Client: The target is a DUF1492 domain-containing protein from Peptoniphilus, possibly just one domain of it: MNWEKEVISRLKNYNYRKEAITNLKSRIGYIESNLTSVKTVSIDKDPIKGGGSKQEDILINNIVEKDLLLRNLRYCQREVEELDKAFEILTNTEYEVIQKLYLVGYKINLKDICNEMGYSKSNIYNISHAATKKLALYLYGKLMTE

The starting minibinder is: PPLVLVPVGDLDSDEAVDRDAAADEQETEEEGEELDDALAPEAPLYAEIFDWIGRQAEAKGYPPGSSKMRKYVVAKRRFDRFLERQERRERRQ

Here is the predicted structure of the unmutated complex.
Amino acid sequence: MNWEKEVISRLKNYNYRKEAITNLKSRIGYIESNLTSVKTVSIDKDPIKGGGSKQEDILINNIVEKDLLLRNLRYCQREVEELDKAFEILTNTEYEVIQKLYLVGYKINLKDICNEMGYSKSNIYNISHAATKKLALYLYGKLMTE
Amino acid sequence: PPLVLVPVGDLDSDEAVDRDAAADEQETEEEGEELDDALAPEAPLYAEIFDWIGRQAEAKGYPPGSSKMRKYVVAKRRFDRFLERQERRERRQ
């Protein structure tokens, strides 16, 4: 397994996962509101003879979907928390390089990064490699070999 | 692996229900406990919903192996394990 590819993938997904946390919380809240509303209006009624199972399907699907969303929320929270802790082991310069290379939501401009930081392309990549190696050791305990 | 993945687009298929049931059977107590704080405030509501669904299934005669009943059984089993965990915590206090 390629450790560098794995670390870079997690870095590129970091902000997407932070946004997903917000969206998952909103979707969970919507389901919770639906479950409360259905109890108030619908589930106190007697069974409808010959009517389908629409109410039951709605309720059980909402419960099942909420369970899935909660598990996905916990996954995203753990992924973000692990990276937040891992970032603490980086120097300020290493973290700034990682931010500018991987933690943006748009295509990077390497020339602009070099100008902003006062570094060559070669130096930026050397700092990035050292930072991702530290992150890999922190996250996985060792570098994964070919 | 603690994360349960459900395929997009068909939660009602026999394949999706089978995967959910298998994941439920493999779930550790620690994995289940991760959601307990989120579920605790809603436990009375869940109990009423599961009771109502059970009464509908009995009145309408749902087949025991149908996708509806299998999804219900798995979800109810998870909830029952949650209730057992809550009861054990209360005894320790």

How does it sit?

Consultant: Every structure and outcome here is computed, and none rests on a binding measurement. The binder's second helix lays L35, A38, L45, Y46, I49, F50, W52 and I53 along a largely hydrophobic target strip that includes L35, I43, L59, I60, I63 and L70. Its third helix adds polar contacts with target S53, N61 and D67. This design is our initial reference.

Client: Any binding benefit from L3N/Y72L? Binder L3 rests on target Y75, and binder Y72 grazes target I60.

Consultant: None. The pair is a predicted liability. N3 finds no stable partner, L72 only brushes target I60 and V64, and the binder shifts. Losing the hydrophobic contact at position 3 may matter, but the mutations can't be separated.

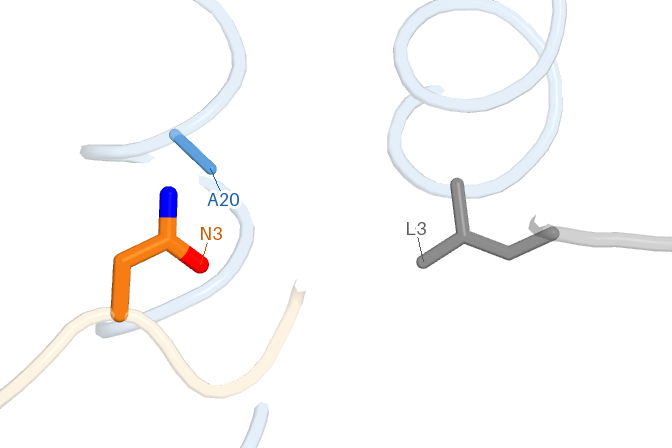
L3N near target A20, with the old binder overlaid on the new pose, the old side chain gray, the new one orange and target residues blue. The close-ups each come from a single predicted structure, whose polar contacts are dashed; some don't hold up in repeat predictions, and the text doesn't count them.

Client: I'm tempted to drop E48L from the panel. Binder E48 forms a salt bridge with target K39. Would I miss a better binder?

Consultant: No, it's predicted to bind about the same. L48 merely skims target I43, so that salt bridge seems dispensable.

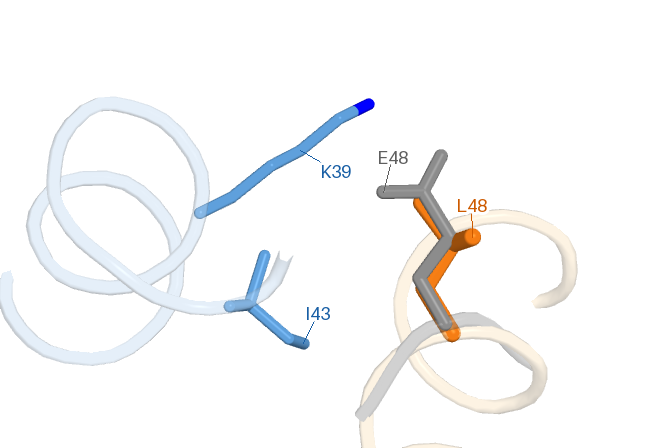
E48L with target K39 and I43.

Client: Help me understand how W52R affects recognition. Binder W52 lies against target I43, Q55, E56 and L59, and hydrogen-bonds to the backbone of I43 and K45.

Consultant: Predicted recognition suffers badly, and no reliable binding arrangement emerges. A flexible, charged arginine probably can't replace the broad ring in this partly hydrophobic site.

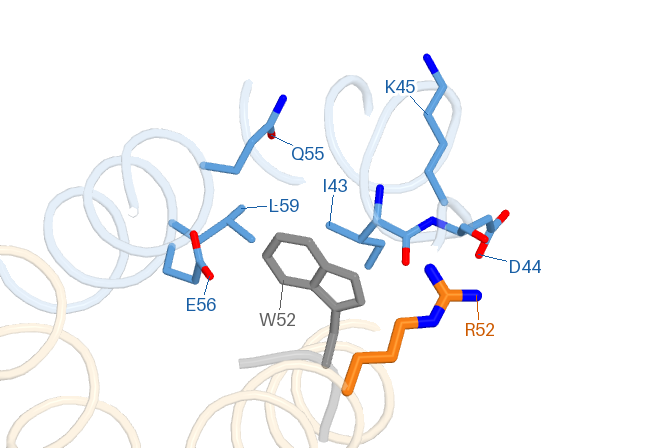
W52R overlaid on the earlier pose, with target I43, K45, Q55, E56 and L59.

Client: Any benefit from E42W? Binder E42 pairs with target K66 and sits against target E32.

Consultant: Yes, a predicted benefit, and it becomes the reference. W42 lies against E32. Removing the repulsion between glutamates and adding packing surface likely outweighs the lost salt bridge.

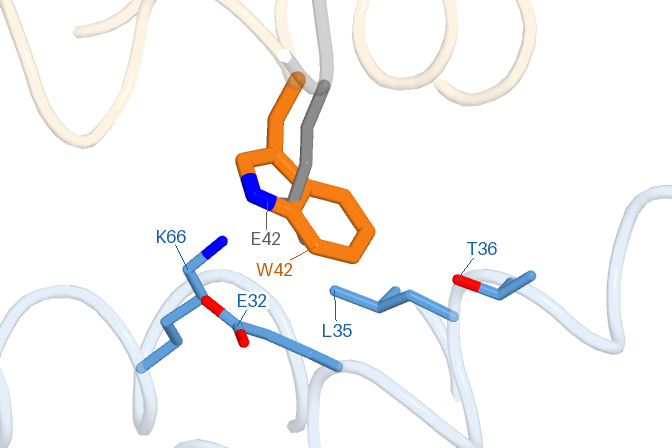
E42W with target E32, L35, T36 and K66.

Client: Would dropping V6Y/R19M cost me a better binder? Neither original residue has a stable target contact.

Consultant: No, expected binding is about the same. The pose moves and M19 settles on target V64 and E65, while Y6 stays unengaged. An extra contact needn't bring a gain.

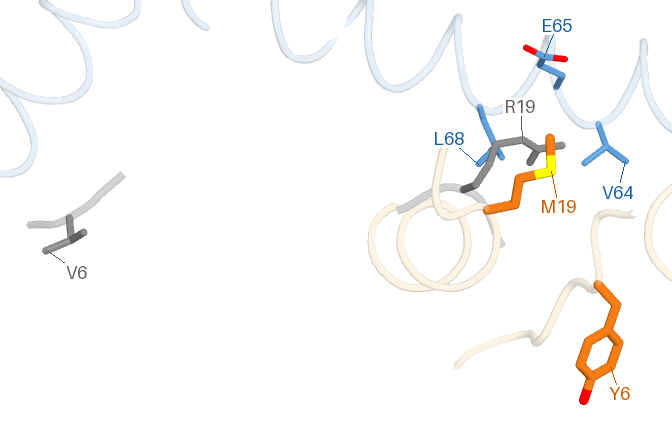
V6Y/R19M near target V64, E65 and L68, with the old binder overlaid on the new pose.

Client: What does L3Y do to recognition? In this reference, binder L3 has no lasting partner.

Consultant: Recognition looks essentially the same in the prediction. The binder shifts, but the tyrosine finds no lasting partner either.

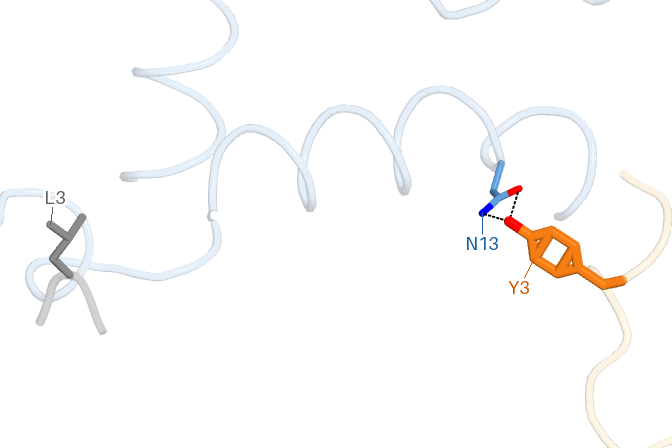
L3Y near target N13, with the old binder overlaid on the new pose.

Client: Any benefit from Y62M/R78L? Binder Y62 brushes target G52 and S53, and binder R78 forms a salt bridge with target D67.

Consultant: None. It's a large predicted liability. M62 only grazes target E56, and L78 target D67 and R71. The pose shifts, and binder K60 and K71 lose their hydrogen bonds to target G52 and N61. Leucine can't balance D67's charge, which may contribute, though either mutation could be responsible.

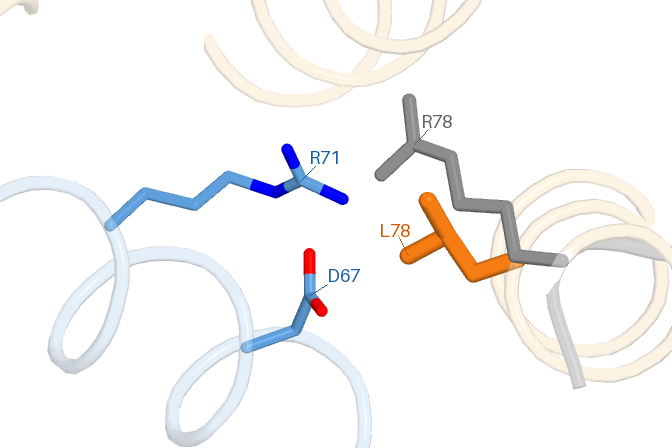
R78L with target D67 and R71.

Client: I'm inclined to drop E15A. Binder E15 makes no consistent target contact. Would I miss anything?

Consultant: No, predicted binding is much the same. The pose moves, but the alanine also stays out of the interface.

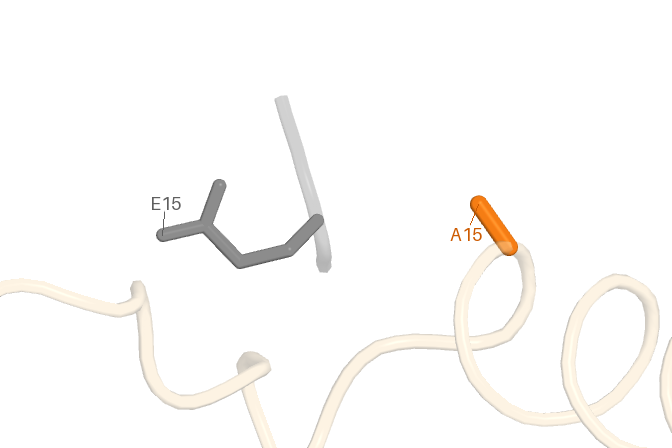
E15A, with the old binder overlaid on the new pose and no target residue close enough to draw.

Client: How does D10N affect recognition? Binder D10 is a loop residue without a regular target partner.

Consultant: Modelled recognition is essentially unchanged. Asparagine has no partner either, so this charge probably matters little.

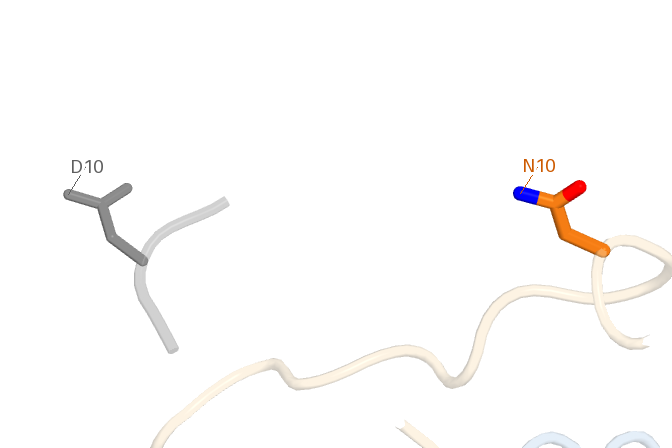
D10N, with the old binder overlaid on the new pose and no target residue nearby.

Client: Any gain from V4L/E34F? Binder V4 is unengaged, and binder E34 now just brushes target R74.

Consultant: Yes, a predicted gain, so both mutations join E42W in the reference. F34 packs against target L70 and R74, while binder A38 meets L70 and binder E30 pairs with R74. An aromatic ring should suit a leucine and an arginine's hydrocarbon stem. L4 remains unengaged, making F34 the likelier cause, though it isn't tested alone.

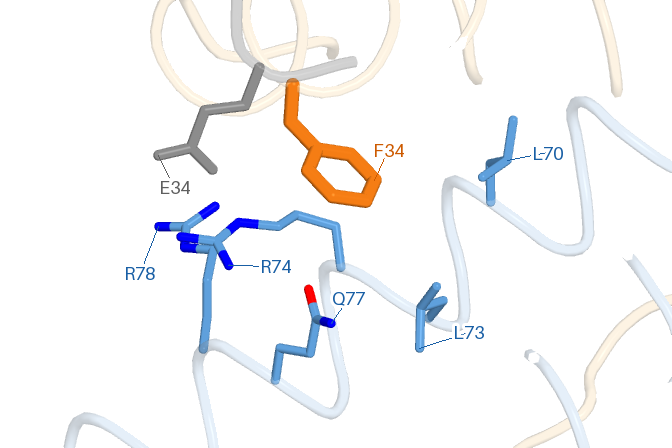
E34F with target L70, L73, R74, Q77 and R78.

Client: Could I drop D12N without missing a better binder? Binder D12 has no firm target contact.

Consultant: You could; it's expected to bind about the same. The asparagine likewise stays uninvolved.

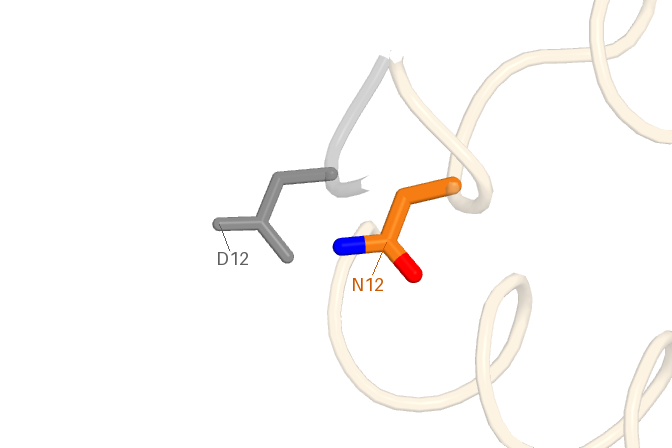
D12N, with the old binder overlaid on the new pose and no target residue nearby.

Client: Could you explain what L4P does to recognition? Binder L4 holds no stable contact.

Consultant: Predicted recognition stays about level. P4 grazes target R17, and binder E31 gains a salt bridge with target R71, without a net benefit. The leucine seems unnecessary in this reference.

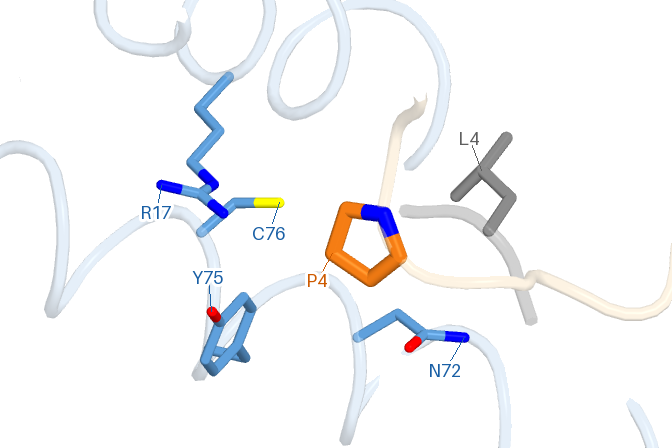
L4P near target R17, N72, Y75 and C76, with the old binder overlaid on the new pose.

Client: Any benefit from Y46D/W52M? Binder Y46 rests on target I63, and W52 on target I43, Q55, E56 and L59.

Consultant: None. The predicted loss is severe, with no trustworthy pose. Aspartate puts charge against a hydrophobic surface, and methionine lacks tryptophan's flat ring. Either could hurt, and their shares are unknown.

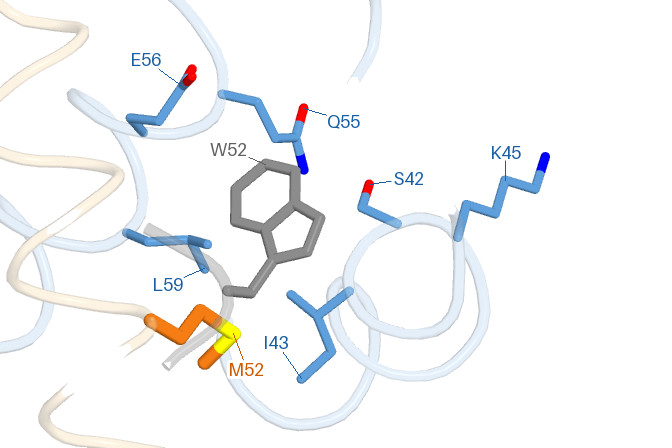
W52M overlaid on the earlier pose, with target I43, K45, Q55, E56 and L59.

Client: I'm tempted to drop W42N/W52Y. Binder W42 packs against and hydrogen-bonds to target E32, and W52 sits in the same site as before. Would I miss a better binder?

Consultant: No, drop it; predicted binding declines. N42 only skims target T36. Y52 keeps target I43, E56 and L59 but loses Q55, while binder F50 and K71 come away from target I60. Smaller side chains plausibly loosen the packing, although neither mutation is isolated.

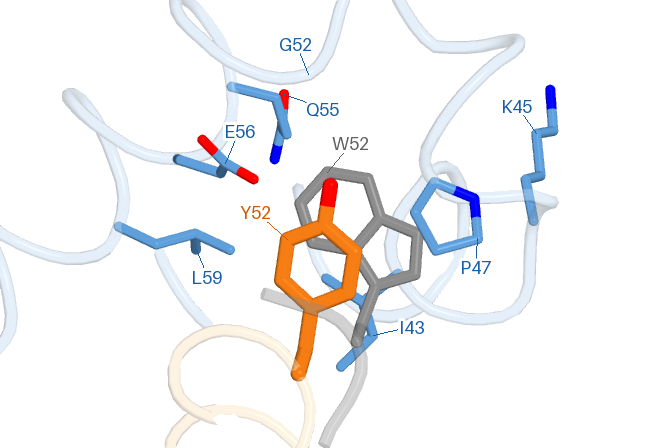
W52Y with target I43, Q55, E56, L59 and their neighbours.

Client: How does recognition respond to F34D/R55E? Binder F34 covers target L70 and R74, and binder R55 lightly contacts target I43, K45 and P47.

Consultant: It suffers in the prediction. D34 still touches R74 and gains a salt bridge with target R78, but positions 34 and 38 both lose L70, and binder E30 loses R74. E55 has no stable partner. This suggests that covering L70 is worth more than the new charge pair, though R55E may contribute.

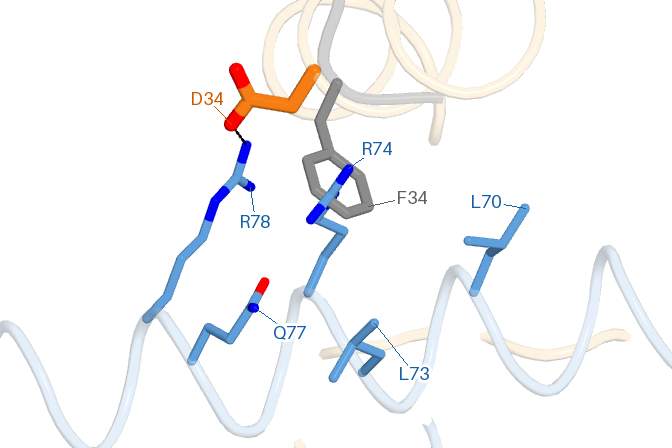
F34D with target L70, L73, R74, Q77 and R78.

Client: Any benefit from L3Y/S67I? Neither binder L3 nor S67 has a lasting target contact.

Consultant: Yes, a predicted benefit, and this becomes the reference. Y3 nestles against target N13, Y16, R17 and A20, with a backbone hydrogen bond to R17. Binder L4 and L5 engage target N72, and L5 also rests on target Y75. The docked N-terminal loop could explain the gain. However, L3Y alone is neutral in the earlier reference, and I67 has no stable target contact, so the contacts don't reveal why the loop docks now.

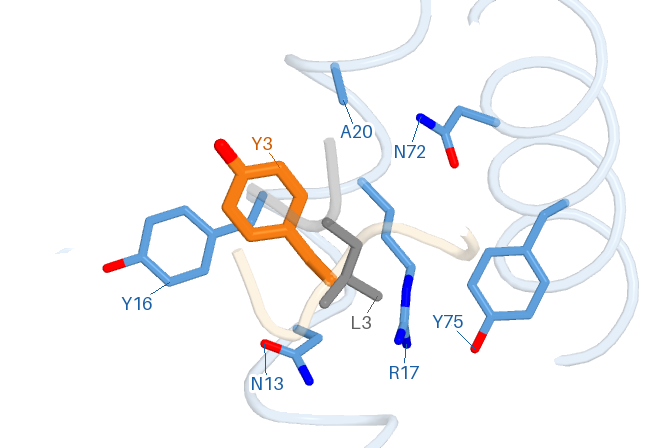
L3Y with target N13, Y16, R17, A20, N72 and Y75.

Client: Which design is best overall?

Consultant: That one, carrying L3Y/V4L/E34F/E42W/S67I. It has a confidently modelled interface and is predicted to bind far better than the start: PPYLLVPVGDLDSDEAVDRDAAADEQETEEEGEFLDDALAPWAPLYAEIFDWIGRQAEAKGYPPGSIKMRKYVVAKRRFDRFLERQERRERRQ

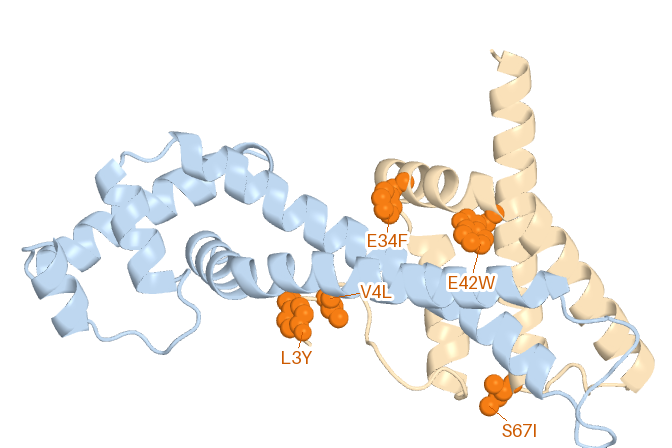
The whole final complex, with the target pale blue, the binder pale orange and side chains that differ from the start as orange spheres.

Client: So what does this target want from a binder?

Consultant: The predictions favor a hydrophobic helical face, with binder Y46, I49, F50 and I53 covering target L59, I60 and I63, and tryptophan at 52 beside target I43. They favor tryptophan over glutamate at 42, next to target E32, and probably an aromatic ring at 34, over target L70 and R74. Tyrosine at 3 appears useful when its loop docks near target Y16 and R17.

Around that core, the best model pairs binder acids with target R71 and R74, and binder K60, K68 and R78 with target E56, D57 and D67. Changes at binder positions 10, 12, 15 and 48 look neutral. The predictions argue against replacing W52 and, less certainly because those mutations come in pairs, against acids at 34 or 46 and against giving up Y62 and R78 together.